The target is a helix-turn-helix transcriptional regulator from Chryseobacterium.

Target sequence: KMIQEKLRTLRKQKKMSQETMAKILSTDTSSYSRKENGKSKIHDDEWEKLAKALEVSVDDIKESEFSGNCSQ

Starting binder, a nanobody numbered sequentially along its chain: QVQLVESGGGLVQAGGSLRLSCAASGFTFSSYNSRWYRQAPGKEREWVAAILAGIDITYYADSVKGRFTISRDNAKNTVYLQMNSLKPEDTAVYYCNVALMRSGGTYEAYWGQGTQVTVSA

In silico complex, binder last:
């Protein structure tokens, strides 16, 4: 369980509502809110869509816990 | 060579309307997120409206919601800002911006030179 603080910060900086983010992921606002609050998983294809919309790399928005422990 | 050219600015009475255009050349417009910003004298540049690449999702600053509409015509490689119910506080230089984060991590962003909008009381 991980609250998506970087995602939330970037979304607010770009002036995007959770409703807009939900549209990007083709889901409803409550489902997006659960993802941003760490109550459901954000999948790899979803990260790519969010990063494109926010004009950042995926590494810039994922929380460090995932980045520091990823293996290839 | 990428070039953005804004047009459509001018002097208009409060309550009036203007349509700004941002024509792109040298690239395929549809791949870029497009935004309008504005900057009044002595103020910081502020975001106004956005339209996202490929999916035409739009969103707006609260100060312009319901009055401004951003749109895109891919065949003309042009982004528009329809501004209705204009107020004196909308007076500013309006700038077009396009941006894309490429999959390889290269960030591309381009700005137009701006078009002046003046709304008289």

None of the binders described here has been made or assayed, and their structures and binding effects are all predictions.

The first mutant has leucine in place of Ile55 and methionine in place of Ile57, both in CDR2, and glutamate in place of Tyr107 in CDR3. This form of the binder is predicted to grip the target far less tightly than its parent, the starting design. In the parent, Ile57 rests against target Lys23 and Ile24, while Ile55 grazes target Ile24 and Tyr107 grazes target Glu55. The mutant cannot be placed reliably on the target. Repulsion between the new glutamate and target Glu55 is plausible, but the three changes cannot be separated, and none is kept.

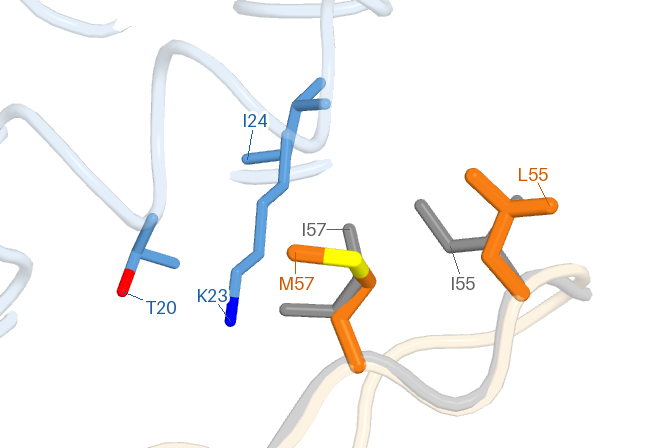
Methionine in place of Ile57 and leucine in place of Ile55, laid onto the parent's pose, with old side chains gray, new ones orange, and target Thr20, Lys23 and Ile24 blue. Dashes in these pictures mark polar contacts in a single prediction; some don't hold up in repeat predictions, and the text doesn't count them.

The mutant with valine in place of Ile57 and isoleucine in place of Leu100 is predicted to bind the target more avidly than the parent. The shorter valine stays against target Lys23 but gives up target Ile24, and position 100, in CDR3, makes no lasting contact with either side chain. Elsewhere, binder Tyr59 gains a hydrogen bond to the backbone of target Lys14, and binder Tyr107 settles against target Glu55. Binder Asn33 loses its bond to the backbone of target Lys52, and binder Met101 leaves target Glu55 and Val56. Closer engagement of the two tyrosines may outweigh these losses. Both changes are kept, and this mutant becomes the parent.

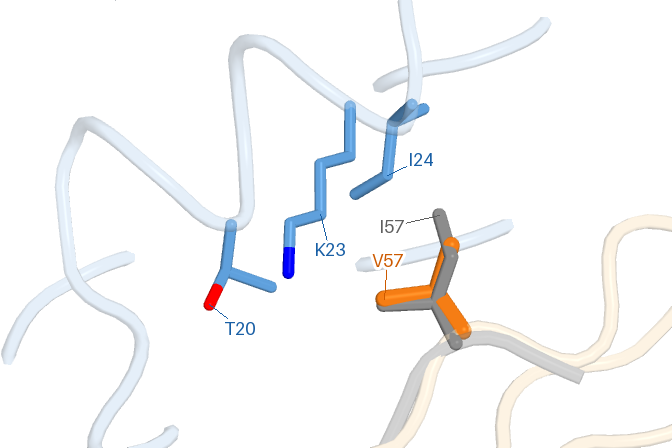
Valine in place of Ile57, with target Thr20, Lys23 and Ile24.

Given leucine in place of Arg35, lysine in place of Tyr59 and leucine in place of Tyr107, the next mutant is expected to fall far short of the parent in binding. The parent's Arg35, in CDR1, forms a salt bridge with target Glu55, although it also lies near the like charge of target Lys14. Leucine cannot form that bridge, and both interface tyrosines are removed along with it. No dependable bound structure emerges to show which loss matters most, and the parent is retained.

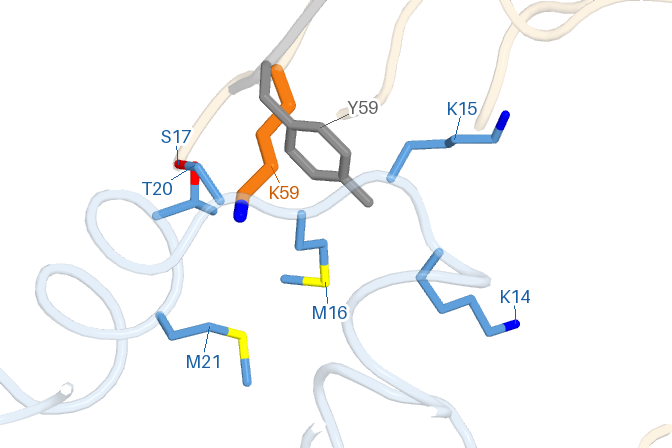
Lysine in place of Tyr59, laid onto the parent's pose near target Lys14, Lys15, Met16 and Thr20.

The predicted outcome of asparagine in place of Tyr59, on its own, is a large loss of binding. This CDR2 tyrosine bonds to the backbone of target Lys14 and lies across target Lys15, Met16 and Thr20. Asparagine only brushes those three residues and lacks the hydrogen bond. It is probably too short to reach the backbone and too small to cover the surface that the ring does. Tyr59 stays.

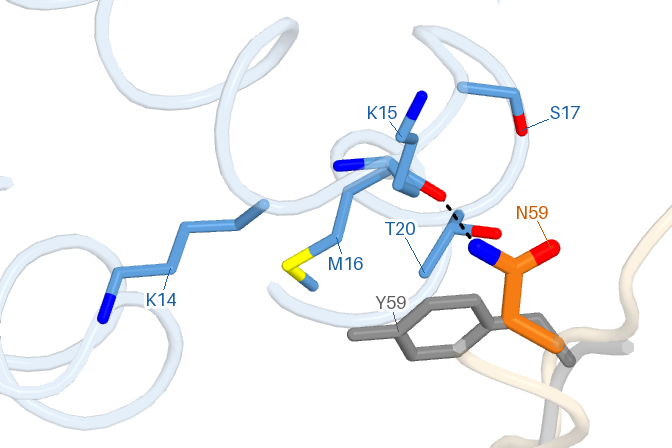
Asparagine in place of Tyr59, with target Lys14, Lys15, Met16, Ser17 and Thr20.

With asparagine in place of Tyr59, leucine in place of Ala99 and phenylalanine in place of Tyr107, the binder is modelled as gripping the target much less tightly. In CDR3, Leu99 presses on target Glu55, which alanine hardly reaches, and Phe107 covers target Val56 as well as Glu55. However, Asn59 holds no steady contact, binder framework residue Trp47 leaves target Lys15, and binder Arg35 no longer lies near target Lys14. The added CDR3 packing apparently cannot make up for the missing Tyr59, and the mutant is set aside.

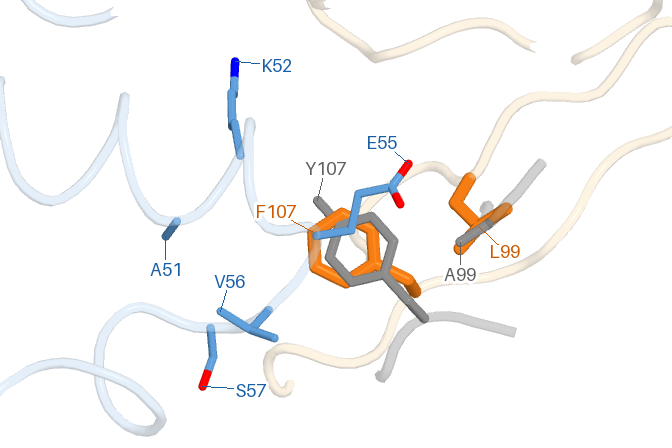
Phenylalanine in place of Tyr107 and leucine in place of Ala99, with target Lys52, Glu55 and Val56.

The mutant with valine in place of Ile55 and aspartate in place of Ala109 is predicted to bind less avidly than the parent. Valine loses the faint contact that isoleucine makes with target Ile24, while position 109 in CDR3 has no regular partner before or after. Binder Tyr59 also loses its bond to the backbone of target Lys14 and its packing against target Lys15. That loosening may account for the decline, though either change could cause it. Neither is kept.

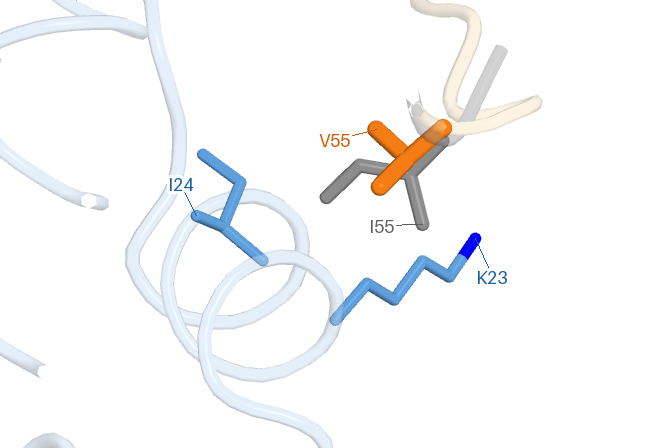
Valine in place of Ile55, with target Lys23 and Ile24.

Given threonine in place of Ser31 and asparagine in place of Tyr59, binding is expected to fall well below that of the parent. Position 31, in CDR1, only skims target Lys52 as either serine or threonine. Asn59 again trades the tyrosine's hydrogen bond and packing for glancing contacts with target Lys15, Met16 and Thr20. Because that change alone brings a large predicted loss, it is the likely cause of the large loss here. The parent stands.

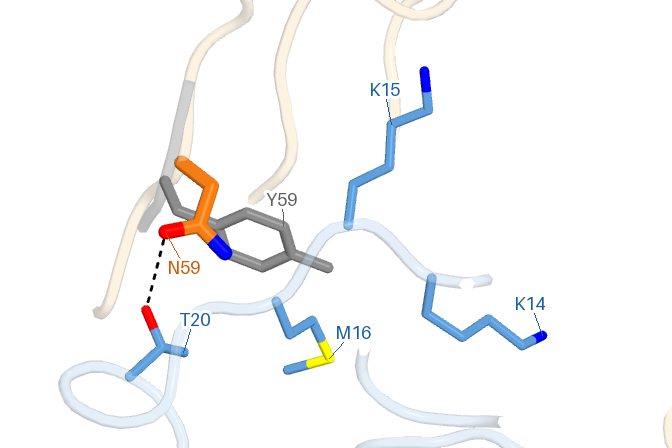
Asparagine in place of Tyr59, with target Lys14, Lys15, Met16 and Thr20.

The computed outcome of glutamate in place of Ser31, glycine in place of Ala53 and arginine in place of Met101 is a gain in binding. Binder positions 31 and 53, the latter in CDR2, touch target Lys52 only lightly before and after, and position 101 in CDR3 has no persistent contact in either design. Glutamate could be attracted to that lysine from a distance, and glycine could give its loop more freedom, but the contacts neither explain the gain nor single out one change. All three pass into the new parent.

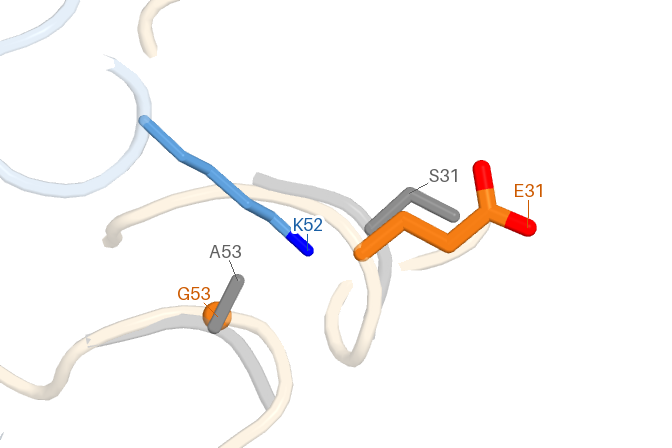
Glutamate in place of Ser31 and glycine in place of Ala53 in the binder, with target Lys52.

The form with tyrosine in place of Arg101 is predicted to hold the target far less tightly. Neither side chain engages the target steadily, yet binder Tyr59 loses its hydrogen bond to the backbone of target Lys14 and its contact with target Lys15. The effect therefore seems indirect, perhaps arising from the shape of CDR3 or from the lost positive charge. Arg101 is retained.

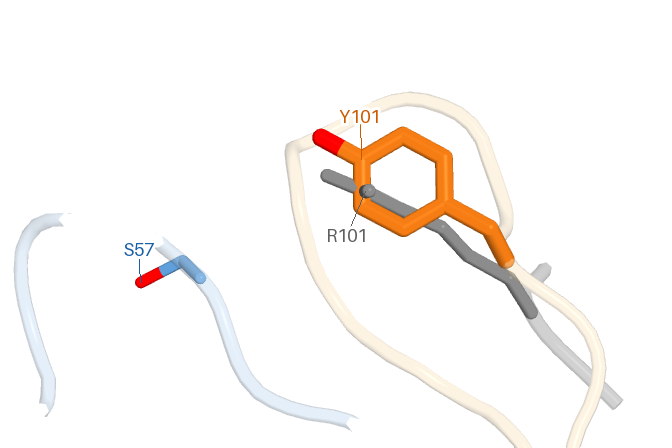
Tyrosine in place of Arg101, with target Ser57.

A mutant with aspartate in place of Asn33, asparagine in place of Gly54 and arginine in place of Tyr59 is computed to bind much less avidly than the parent. Asn33, in CDR1, normally hydrogen-bonds to the backbone of target Ala53 and to target Glu55, whereas Gly54 in CDR2 has no stable partner. The mutant's placement is too uncertain to give new contacts. Aspartate would bring a negative charge toward target Glu55, and arginine a positive one toward target Lys14 and Lys15, so either could be unfavorable. The changes are dropped.

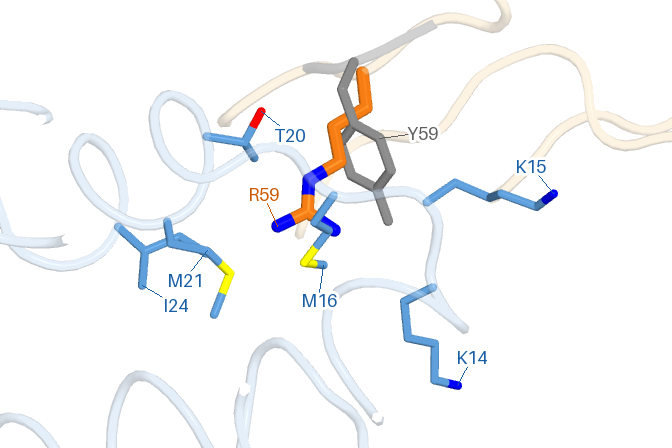
Arginine in place of Tyr59, laid onto the parent's pose near target Lys14, Lys15, Met16 and Thr20.

Given arginine in place of Tyr59 and tryptophan in place of Tyr107, the mutant is expected to trail the parent in binding by a wide margin. Tryptophan keeps the packing against target Glu55, adds a hydrogen bond to its backbone and extends to target Val56. Arginine bonds to the backbone of target Lys15 instead of Lys14 and packs only against target Met16. Binder Trp47 also parts from target Lys15, and binder Arg35 from target Lys14. Thinner packing around position 59 probably outweighs anything tryptophan adds, and neither change is carried forward.

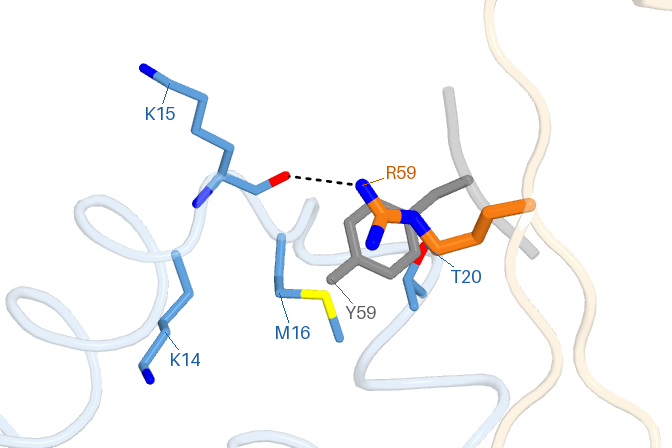
Arginine in place of Tyr59, with target Lys14, Lys15, Met16 and Thr20.

The predicted result of isoleucine in place of Tyr107 is a large loss of binding. Both side chains lie against target Glu55, so the contacts do not account for the difference. A flat aromatic ring may cover this surface better than a branched aliphatic group, or it may better support the CDR3 loop. The tyrosine is kept.

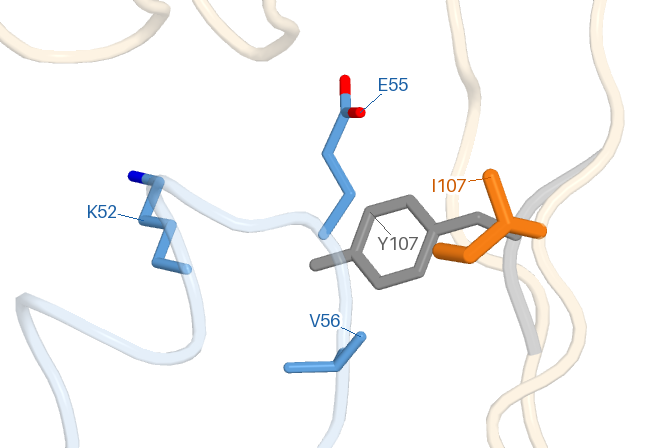
Isoleucine in place of Tyr107, with target Lys52, Glu55 and Val56.

With leucine in place of Arg35 and lysine in place of Tyr107, the binder is computed to grip the target far less tightly. Both original residues engage target Glu55, the arginine by a salt bridge and the tyrosine by packing. Lysine might in principle pair with that glutamate, but no trustworthy bound arrangement is found. This suggests that a positive charge at position 107 cannot stand in for the two lost interactions. The parent is unchanged.

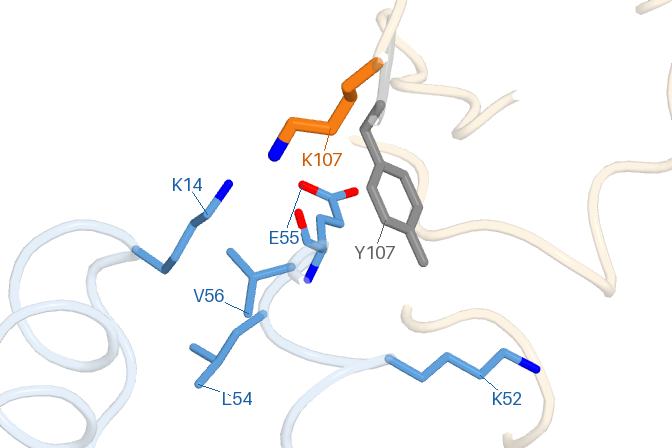
Lysine in place of Tyr107, laid onto the parent's pose near target Lys14, Lys52, Glu55 and Val56.

The mutant with isoleucine in place of Phe29 is predicted to bind the target more avidly than the parent. This CDR1 position makes no sustained contact with the target as either residue, so direct interactions offer no explanation. A smaller hydrophobic side chain may alter how CDR1 sits on the body of the nanobody, and so how it presents Glu31 and Asn33. The mutant becomes the parent.

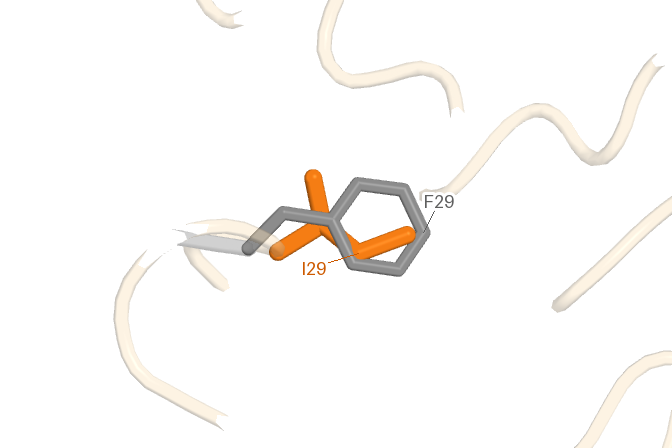
Isoleucine in place of Phe29, with no target residue near enough to be drawn.

Given methionine in place of Leu52, glutamate in place of Gly53 and glutamine in place of Tyr107, the mutant is expected to fall far short of the parent in binding. In the parent, Leu52 of CDR2 makes a hydrophobic contact with target Ile24, Gly53 just reaches target Lys52, and Tyr107 spans target Glu55 and Val56. The mutant has no well-defined position on the target. Loss of the ring at 107 is a reasonable suspect, although the CDR2 changes may contribute. None is adopted.

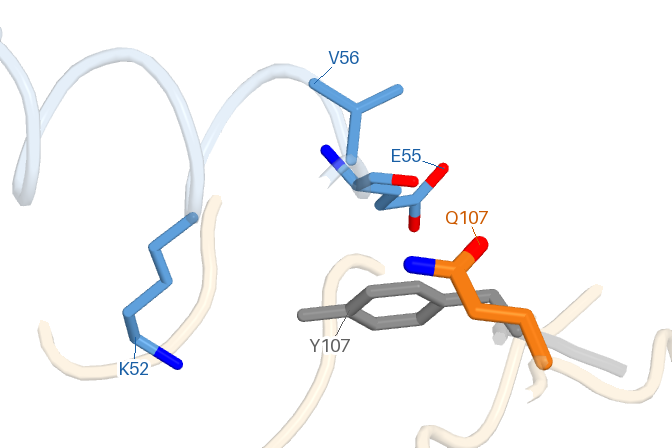
Glutamine in place of Tyr107, laid onto the parent's pose near target Lys52, Glu55 and Val56.

The modelled outcome of glycine in place of Asn33 is a steep loss of binding. Asparagine bonds to the backbone of target Ala53 and both bonds to and packs against target Glu55, whereas glycine offers only a bond from its own backbone to that glutamate. The parent's bond from the Glu31 backbone to target Lys52 also disappears, as do the contact of binder Ile55 with target Ile24 and the proximity of binder Arg35 to target Lys14. The asparagine side chain thus appears to help seat the wider interface, and it stays.

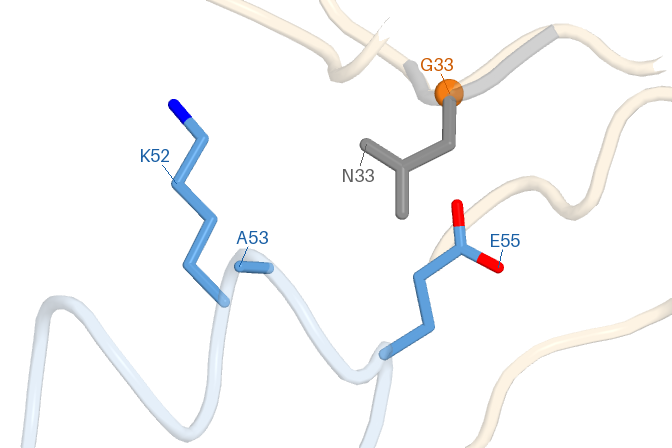
Glycine in place of Asn33, with target Lys52, Ala53 and Glu55.

The form with leucine in place of Ile55 and glutamate in place of Tyr107 is predicted to grip the target much less tightly. Leucine lies against target Ile24 just as isoleucine does. Glutamate gives up the tyrosine's packing on target Glu55 and Val56 and sets its negative charge beside that of target Glu55, while binder Tyr59 loses its bond to the backbone of target Lys14. The contacts point to position 107 as the likelier cause, and both changes are discarded.

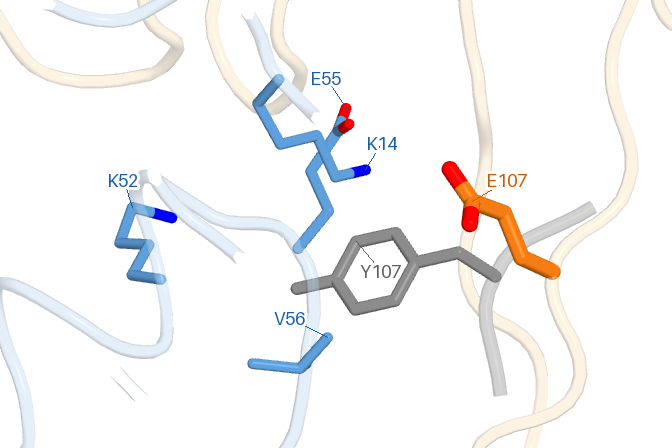
Glutamate in place of Tyr107, with target Lys14, Lys52, Glu55 and Val56.

The mutant with aspartate in place of Ile100 and glycine in place of Tyr107 is expected to bind far less avidly than the parent. Glycine leaves no side chain to cover target Glu55 and Val56. Ile100 has no steady contact to lose, but a charge there could disturb CDR3. With no reliable model of the complex, these explanations remain tentative, and the parent is retained.

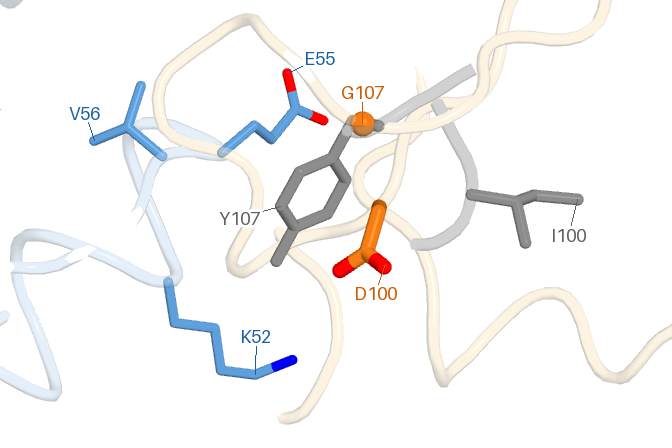
Glycine in place of Tyr107 and aspartate in place of Ile100, laid onto the parent's pose near target Lys52, Glu55 and Val56.

The best design overall carries isoleucine in place of Phe29, glutamate in place of Ser31, glycine in place of Ala53, valine in place of Ile57, isoleucine in place of Leu100 and arginine in place of Met101. It is predicted to bind far better than the starting design, and its interface is modelled with confidence.

Final sequence: QVQLVESGGGLVQAGGSLRLSCAASGFTISEYNSRWYRQAPGKEREWVAAILGGIDVTYYADSVKGRFTISRDNAKNTVYLQMNSLKPEDTAVYYCNVAIRRSGGTYEAYWGQGTQVTVSA

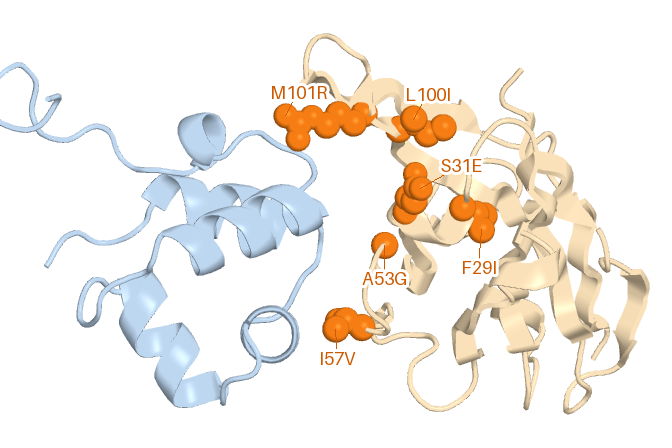
The whole final complex, with the target pale blue, the binder pale orange and the side chains that differ from the start shown as orange spheres.

The predictions favor a binder that holds two loop regions of this target. At one, binder Tyr59 supplies a ring to cover target Lys15, Met16 and the nearby helical Thr20, with a hydrogen bond to the backbone of target Lys14, while binder Trp47 adds packing on target Lys15. At the other, target Glu55 is met by a neutral hydrogen-bonding amide at binder position 33, an arginine at 35 and a tyrosine at 107 that also covers target Val56. Single changes support the importance of binder Asn33, Tyr59 and Tyr107, whereas the case for Arg35 rests on its salt bridge and on combined changes. Aliphatic side chains at binder positions 52, 55 and 57 complete the interface against target Lys23 and Ile24.

The predictions disfavor small or positively charged residues at binder position 59, removal of the side chain at 33, and nonaromatic residues at 107, including an acid beside target Glu55. Other aromatics at 107 remain unresolved, because they appear only alongside replacements of Tyr59. The predicted gains come from changes at or beyond the edge of the interface, where Ile29 is preferred to phenylalanine and Arg101 to tyrosine, with the central residues left in place.